Q: The target is a helix-turn-helix domain-containing protein from Gammaproteobacteria.

Target sequence: MLTSQSTELATLKAEIAAQIAAQLGFNPETPPVNVDDKSAAAVLGVQKSTLSVWRSLGRYNLPYVKIGRSVKYRISDLAEFIANRTASNTGEAN

Starting nanobody, numbered sequentially along the chain: QVQLVESGGGLVQAEGSLRLSCLVSGDIPPIYILGWYRQAPGKQREFVARITSLGSTLYADSVRGRFTISKDNSKKTLYLQMGSLQPEDTAVYYCRLAHLESYWGQGTQVTVSS

The two are predicted to dock like this:
């Protein structure tokens, strides 16, 4: 019973990661590990400048990495971010 | 912003069928999850089914095999086909679009009589 919720969340994360890869034109079976901030913004449906503000303020705990001058986001972290927000709202509209 | 409007609820006899619709309008994000939830009187809202933007589905155990979630992207409409309905399925059914935020419809009443 308790493990079925964590298994469902893990399944949802994997499905969202495949959706991200497909939307960005990658093979969902072998996506890249990282995408640039433009692609991350497109996936999340926000502006690139919004992600920059989130990074600057430390908002929302969305991990990123700097590789030289570039900012990258792991697809798995984007998927987890979306999945956690969809899972956490099951009872809030009461 | 996103608006969701449910329809198709009503009174139905046990073992009957209903199809719920949810019209989605506004600025729909590119990665999203659409779902159906229900709340019976005196109970917490519970998950029924969800469908991802690529069409992958998941069902609560209590409805698996009886309910089918689907969507029509051209009509911006989410559906829930409910079959083999039982009195325990009586609830207000809510449509949800989830992304960074959740958007909910107003709900539609489904009443299953024995």
């Amino acid at each position: 019973m308790l493990t079925s919720q964590s298994t469902e969340l893990a399944t949802l994360k994997a499905e969202i990661a495949a959706q991200i890869a497909a939307q960005l034109g990658f093979n969902p079976e072998t996506p890249p590990v990282n995408v640039d901030d433009k692609s991350a913004a497109a996936v999340l449906g926000v502006q690139k400048s919004t992600l920059s503000v989130w990074r600057s303020l430390g908002r929302y705990n969305l991990p990123y990495v700097k590789i030289g001058r570039s900012v990258k986001y792991r697809i798995s972290d984007l998927a987890e971010f979306i999945a956690n927000r969809t899972a956490s709202n099951t009872g809030e509209a009461n | 912003q996103v608006q969701l409007v449910e329809s198709g609820g009503g009174l139905v006899q046990a073992e009957g069928s209903l199809r719920l619709s949810c019209l989605v309008s506004g600025d729909i994000p590119p990665i999203y999850i659409l779902g159906w939830y229900r709340q019976a009187p005196g109970k917490q809202r519970e998950f029924v089914a969800r469908i991802t933007s690529l069409g992958s589905t998941l069902y609560a155990d209590s409805v698996r095999g009886r309910f089918t979630i689907s969507k029509d992207n051209s009509k911006k409409t989410l559906y829930l086909q409910m079959g083999s309905l039982q009195p325990e399925d009586t609830a207000v059914y809510y449509c949800r679009l989830a992304h960074l935020e959740s958007y909910w419809g107003q709900g539609t009443q489904v009443t299953v009589s024995s």

Every structure and binding outcome here comes from prediction, and nothing is measured. What happens when the binder takes I31Y and A98S?

A: The mutant is computed to be unfavorable, so the starting design remains the incumbent. Ile31 in CDR1 lies against the target's Gln19, Ile20, Gln23 and Val43, and Ala98 in CDR3 against its Thr86. Both sites might resist a larger or more polar side chain, but the mutant has no reliable pose in which to check.

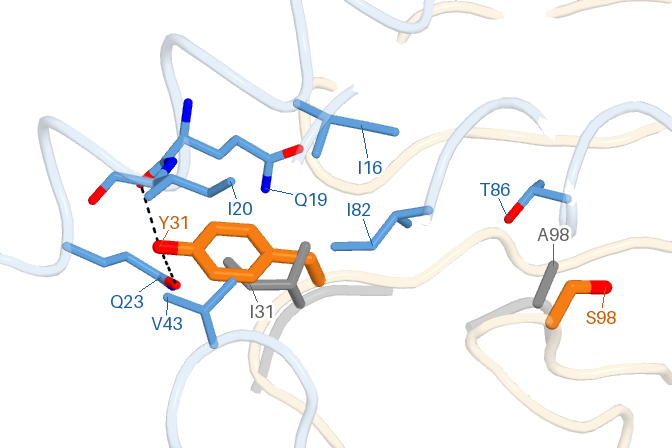
I31Y and A98S near target Gln19, Ile20 and Thr86, with old side chains gray, new ones orange and target residues blue. Here and below, any dashes link polar atoms that lie close in one sampled model; some don't hold up in repeat predictions, and the text doesn't count them.

Q: What about L54A with H99K?

A: This pair is predicted to be damaging and is dropped. Leu54 in CDR2 touches target Gln19, while His99 in CDR3 rests on target Leu44 and hydrogen-bonds to its backbone. Lysine swaps that ring for a flexible, charged chain, but with the mutant's placement uncertain, neither replacement can be singled out.

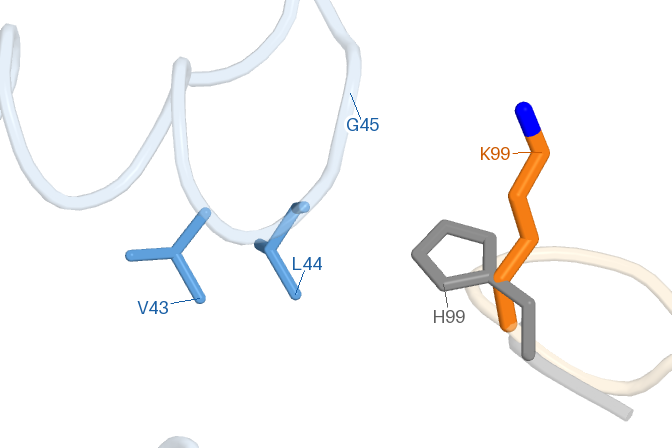
H99K beside target Val43, Leu44 and Gly45.

Q: How do I33V and L100Y fare?

A: They are predicted to be advantageous, and the mutant becomes the incumbent. In CDR1, Val33 keeps isoleucine's contact with target Thr86 but loses Leu12. In CDR3, Leu100 meets target Phe81 and Arg85, whereas Tyr100 spreads across Val46, Trp54, Tyr60 and Phe81 and makes a backbone hydrogen bond with Arg85. The binder's Glu101 also gains a hydrogen bond to Tyr60. Fuller coverage of this aromatic patch is a plausible cause, though the replacements are not tested apart.

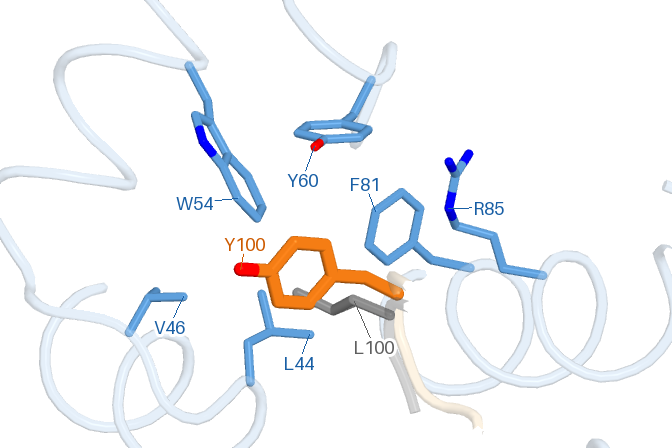
L100Y among target Val46, Trp54, Tyr60 and Phe81.

Q: And I31V together with R96Y?

A: That combination is computed to be unfavorable. Val31 still reaches target Gln19 and Ile20, but lacks isoleucine's contacts with Gln23 and Ile82. Arg96 in CDR3 hydrogen-bonds to the backbone of target Arg85 and Thr86, whereas Tyr96 only grazes Thr86. Arginine's long reach and multiple hydrogen-bond donors suit exposed backbone carbonyls, so either loss could matter.

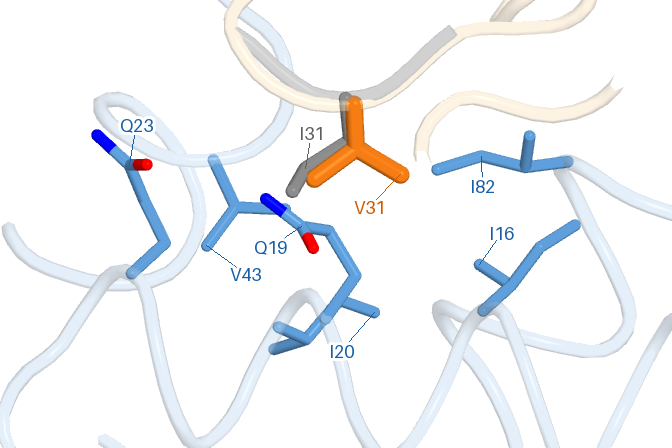
I31V facing target Gln19, Ile20, Gln23 and Ile82.

Q: What comes of Y100N and S102Y?

A: The mutant is predicted to be severely damaging. Small, polar asparagine replaces the ring that covers the target's aromatic patch, and bulky tyrosine replaces a CDR3 serine that just brushes target Arg85 and Asn89. Lost hydrophobic burial is a reasonable guess, but no dependable complex emerges.

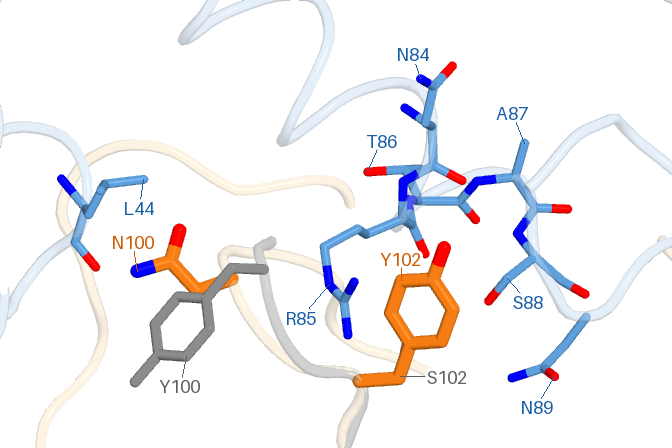
Y100N and S102Y, laid onto the earlier design's pose, near target Leu44, Arg85 and Asn89.

Q: Suppose the binder gets L54M and Y100D.

A: These are computed to be strongly unfavorable. Methionine keeps a nonpolar side chain where Leu54 touches target Gln19. Aspartate is more drastic, putting a charge where Tyr100 lies among target Val46, Trp54 and Phe81. Stripping water from a carboxylate is costly, which could explain the result, although the new contacts cannot be established.

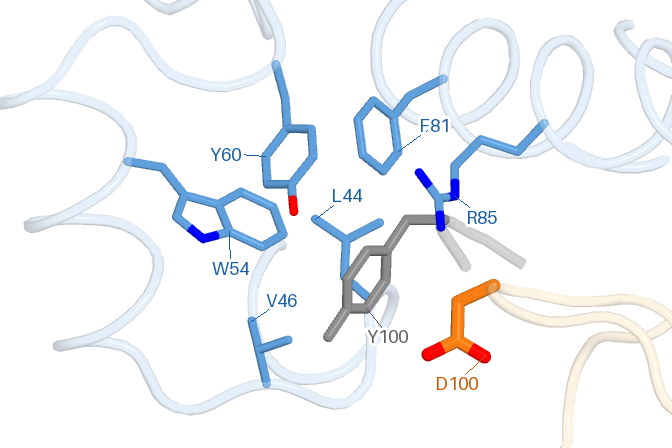
Y100D with target Val46, Trp54, Tyr60 and Phe81.

Q: What if Y100N is paired with S56Y?

A: Here too the change is predicted to be highly damaging, and the binder's position is unresolved. Tyrosine displaces the CDR2 serine that hydrogen-bonds to target Glu15. Still, asparagine or aspartate at binder position 100 has accompanied a large setback with each different partner, suggesting that the aromatic patch needs nonpolar cover.

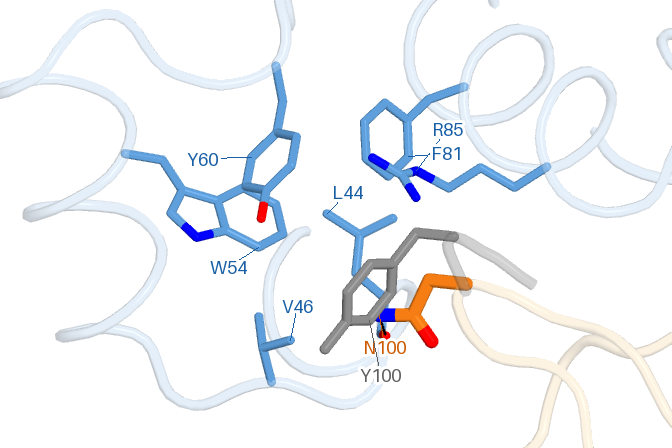
Y100N near target Trp54, Tyr60, Phe81 and Arg85.

Q: How does L54P with R96I turn out?

A: It is computed to be unfavorable. Pro54 retains the contact with target Gln19, but Ile96 has no lasting contact with the target, and its hydrocarbon side chain cannot reproduce arginine's hydrogen bonds. The binder's Ser102 picks up a bond to the target's Arg85 backbone, apparently without compensating, and framework Tyr37 leaves target Thr90.

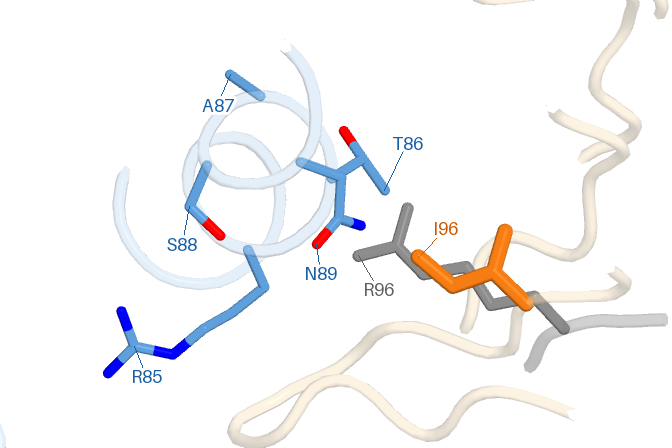
R96I alongside target Arg85 and Thr86.

Q: What do V33Y and A98Q do?

A: Together they are predicted to be damaging. Val33 and Ala98 both sit against target Thr86, but Tyr33 turns to target Leu12 and Gln98 to Arg85. The binder's Arg96 also loses its bond to the Thr86 backbone. The larger side chains may disturb the close fit around that threonine.

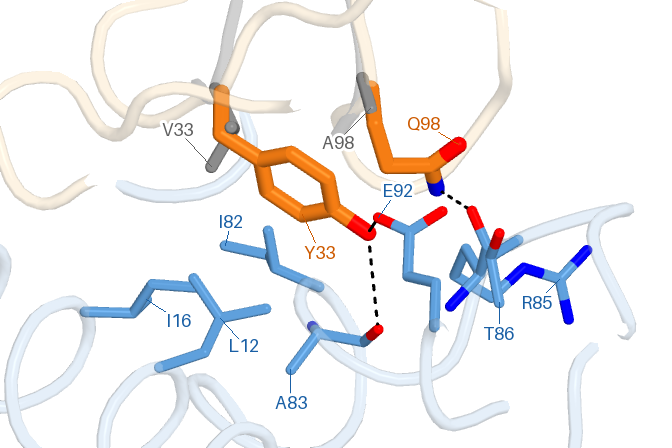
V33Y and A98Q around target Leu12, Arg85 and Thr86.

Q: And I31N with V33L?

A: This mutant is computed to be very unfavorable. Asparagine brings a polar amide to where Ile31 meets target Ile20 and Ile82, and leucine changes the branching of the residue against target Thr86. Weaker hydrophobic contact could be responsible, but the docking is too uncertain to tell.

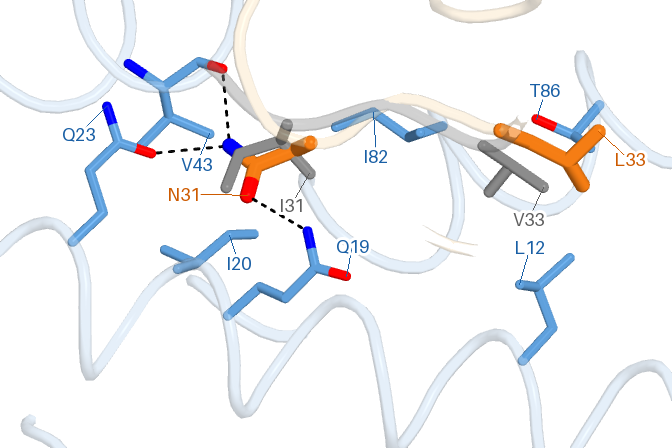
I31N and V33L near target Ile20, Ile82 and Thr86.

Q: What is the outcome of I31T and E101I?

A: The pair is predicted to be damaging. Threonine branches like Ile31 but is shorter and more polar, probably a poorer match for target Ile20 and Ile82. In CDR3, isoleucine cannot make Glu101's side-chain hydrogen bond to target Tyr60. No trustworthy structure shows which matters more.

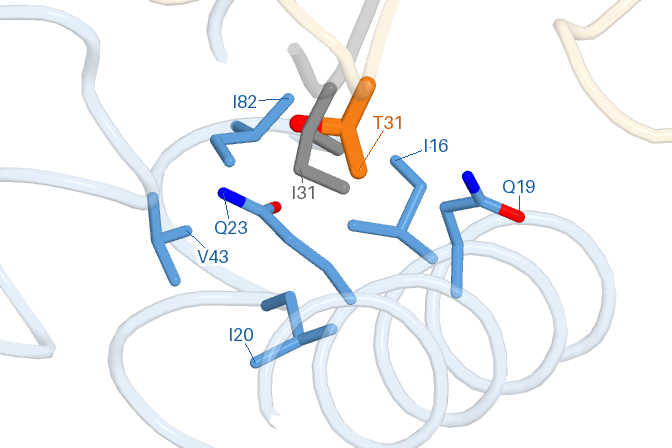
I31T opposite target Gln19, Ile20 and Ile82.

Q: How about V33Q and L54Y?

A: They are predicted to be tolerated, about level with the incumbent, which stays. Gln33 keeps valine's contact with target Thr86 and adds a hydrogen bond to it. Tyr54 keeps leucine's contact with target Gln19 and also touches and hydrogen-bonds to Glu15, while the binder's Ser53 loses its bond to Gln19. New hydrogen bonds may bring little when they merely replace bonds to water.

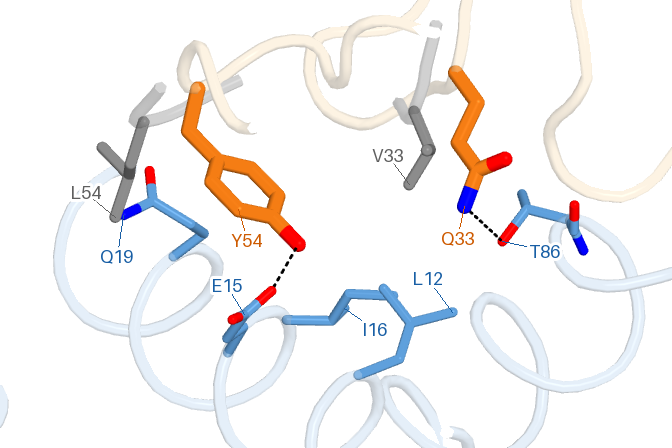
L54Y and V33Q with target Glu15, Gln19 and Thr86.

Q: What follows from T52S and Y100I?

A: The result is computed to be unfavorable. Thr52 in CDR2 only skims target Leu12 and Glu15, and serine removes its methyl group. Isoleucine is nonpolar but smaller than the Tyr100 that spans target Val46, Trp54, Tyr60 and Phe81. Without a credible pose, the contacts do not say which replacement is at fault.

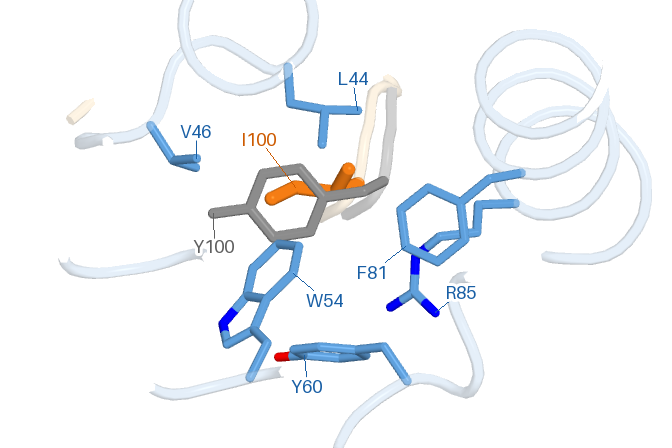
Y100I by target Val46, Trp54, Tyr60 and Phe81.

Q: What about L54A combined with L58M?

A: This is computed to be strongly favorable, giving a new incumbent. Ala54 touches target Glu15 as well as the Gln19 that leucine reaches, and Met58, also in CDR2, keeps leucine's contact with target Glu8. The binder's Ile31 gains target Ile16, Phe47 gains Ser88, and Tyr37 trades Thr90 for a hydrogen bond to the Ser88 backbone. Arg96 loses its bond to the target's Thr86 backbone. The binder may be settling into a better position, but the local changes hardly explain so large a gain. L54A also appears in the earlier setback with H99K, so its context seems to matter.

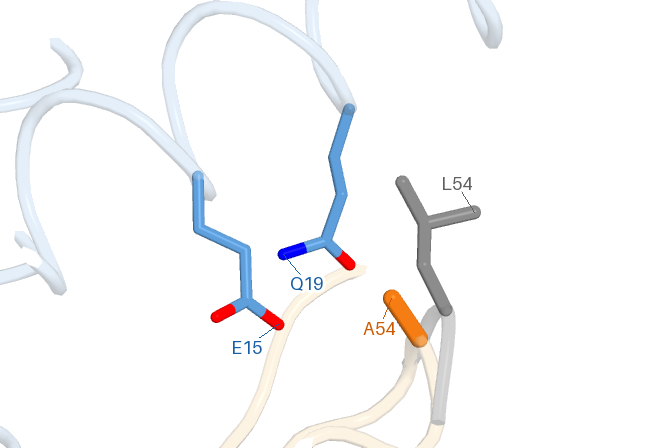
L54A next to target Glu15 and Gln19.

Q: How do P30L and E101K compare with that incumbent?

A: They are predicted to be severely damaging. Pro30 touches target Gln23 and Val43, and its ring may help hold CDR1 in shape. Lysine reverses the charge of Glu101, which hydrogen-bonds to target Tyr60. Either could be disruptive, and the mutant's binding mode remains undetermined.

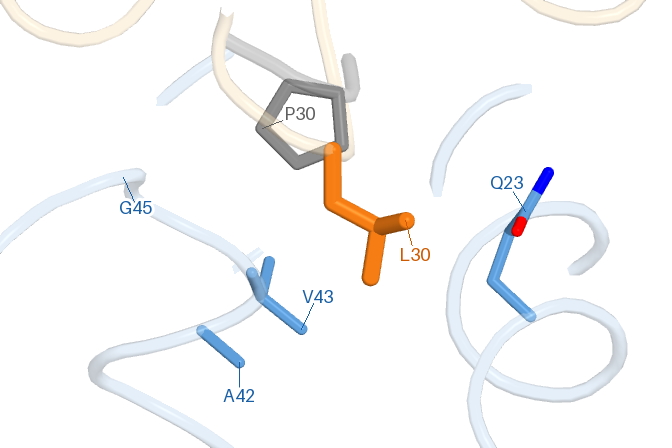
P30L close to target Gln23 and Val43.

Q: And H99T with Y100I?

A: This mutant is predicted to be advantageous and takes over as incumbent. His99 by now makes only glancing contacts, and Thr99 likewise just brushes target Arg85 and Thr86. Ile100 gives up tyrosine's contacts with target Val46 and Tyr60, keeps Trp54 and Phe81, and adds Leu44 and a backbone hydrogen bond with Arg85. The binder's Pro29 reaches target Gly45, and its framework Tyr37 and Arg45 engage target Glu92 and Ala93. The patch thus appears not to require a ring, though Y100I fares differently with T52S in the earlier incumbent and cannot take sole credit.

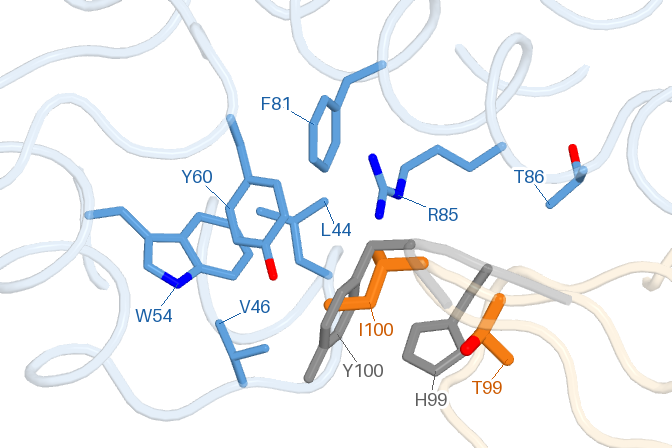
Y100I and H99T near target Leu44, Trp54, Phe81 and Arg85.

Q: What do I31L and A98G give?

A: The pair is computed to be highly unfavorable. Leucine matches Ile31 in size but presents a different shape to target Ile16, Gln19 and Ile20. Glycine removes the Ala98 methyl that touches target Thr86 and may loosen CDR3. Both explanations are tentative, since the complex cannot be modelled with confidence.

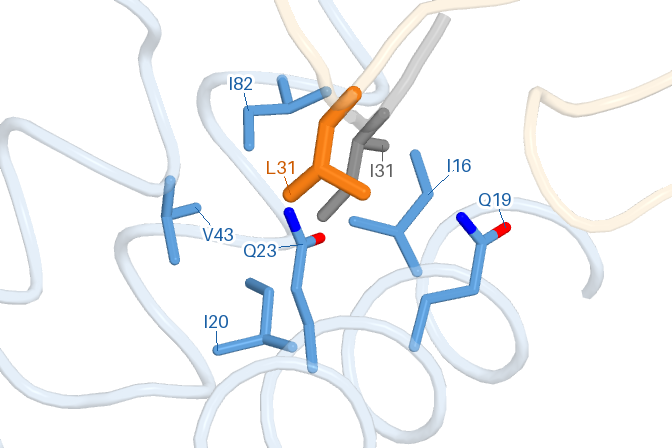
I31L against target Ile16, Gln19 and Ile20.

Q: Which design is best overall?

A: It is the incumbent carrying I33V, L54A, L58M, H99T and L100I relative to the start. It is computed to be far more favorable than the starting nanobody, with a confidently predicted interface.

Its sequence: QVQLVESGGGLVQAEGSLRLSCLVSGDIPPIYVLGWYRQAPGKQREFVARITSAGSTMYADSVRGRFTISKDNSKKTLYLQMGSLQPEDTAVYYCRLATIESYWGQGTQVTVSS

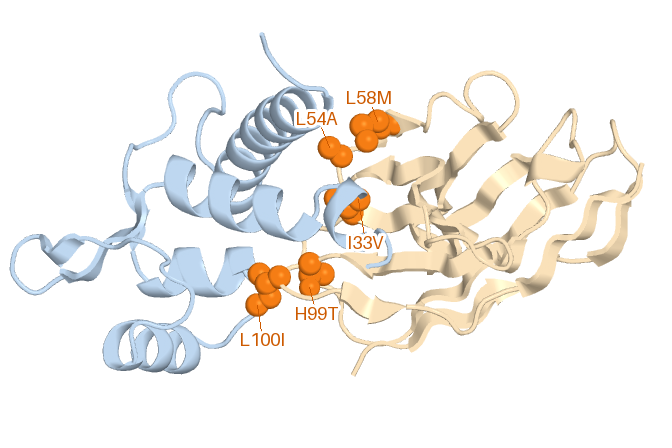
The whole final complex, with the target pale blue, the binder pale orange and side chains that differ from the start as orange spheres.

Q: What does this target want from a binder?

A: The predictions favor a sizeable hydrophobic residue at binder position 100, isoleucine or tyrosine depending on context, against target Trp54 and Phe81. They favor Ile31 against target Ile16, Gln19 and Ile20, compact Val33 and Ala98 at target Thr86, and Arg96 donating hydrogen bonds to the target backbone around Arg85.

In CDR2, the small hydroxyl side chains of Thr52, Ser53 and Ser56 bond to target Glu15 and Gln19, with Ala54 and Met58 the preferred pair beside them. Framework Tyr37, Gln44, Arg45 and Phe47 hold the target's tail from Ser88 to Asn94.

Every replacement here comes paired, so the cautions are inferences. The predictions argue against asparagine or aspartate at binder position 100, against giving up Arg96, Ala98 or Glu101, and against changing Pro30 or Ile31, even conservatively in the case of the isoleucine.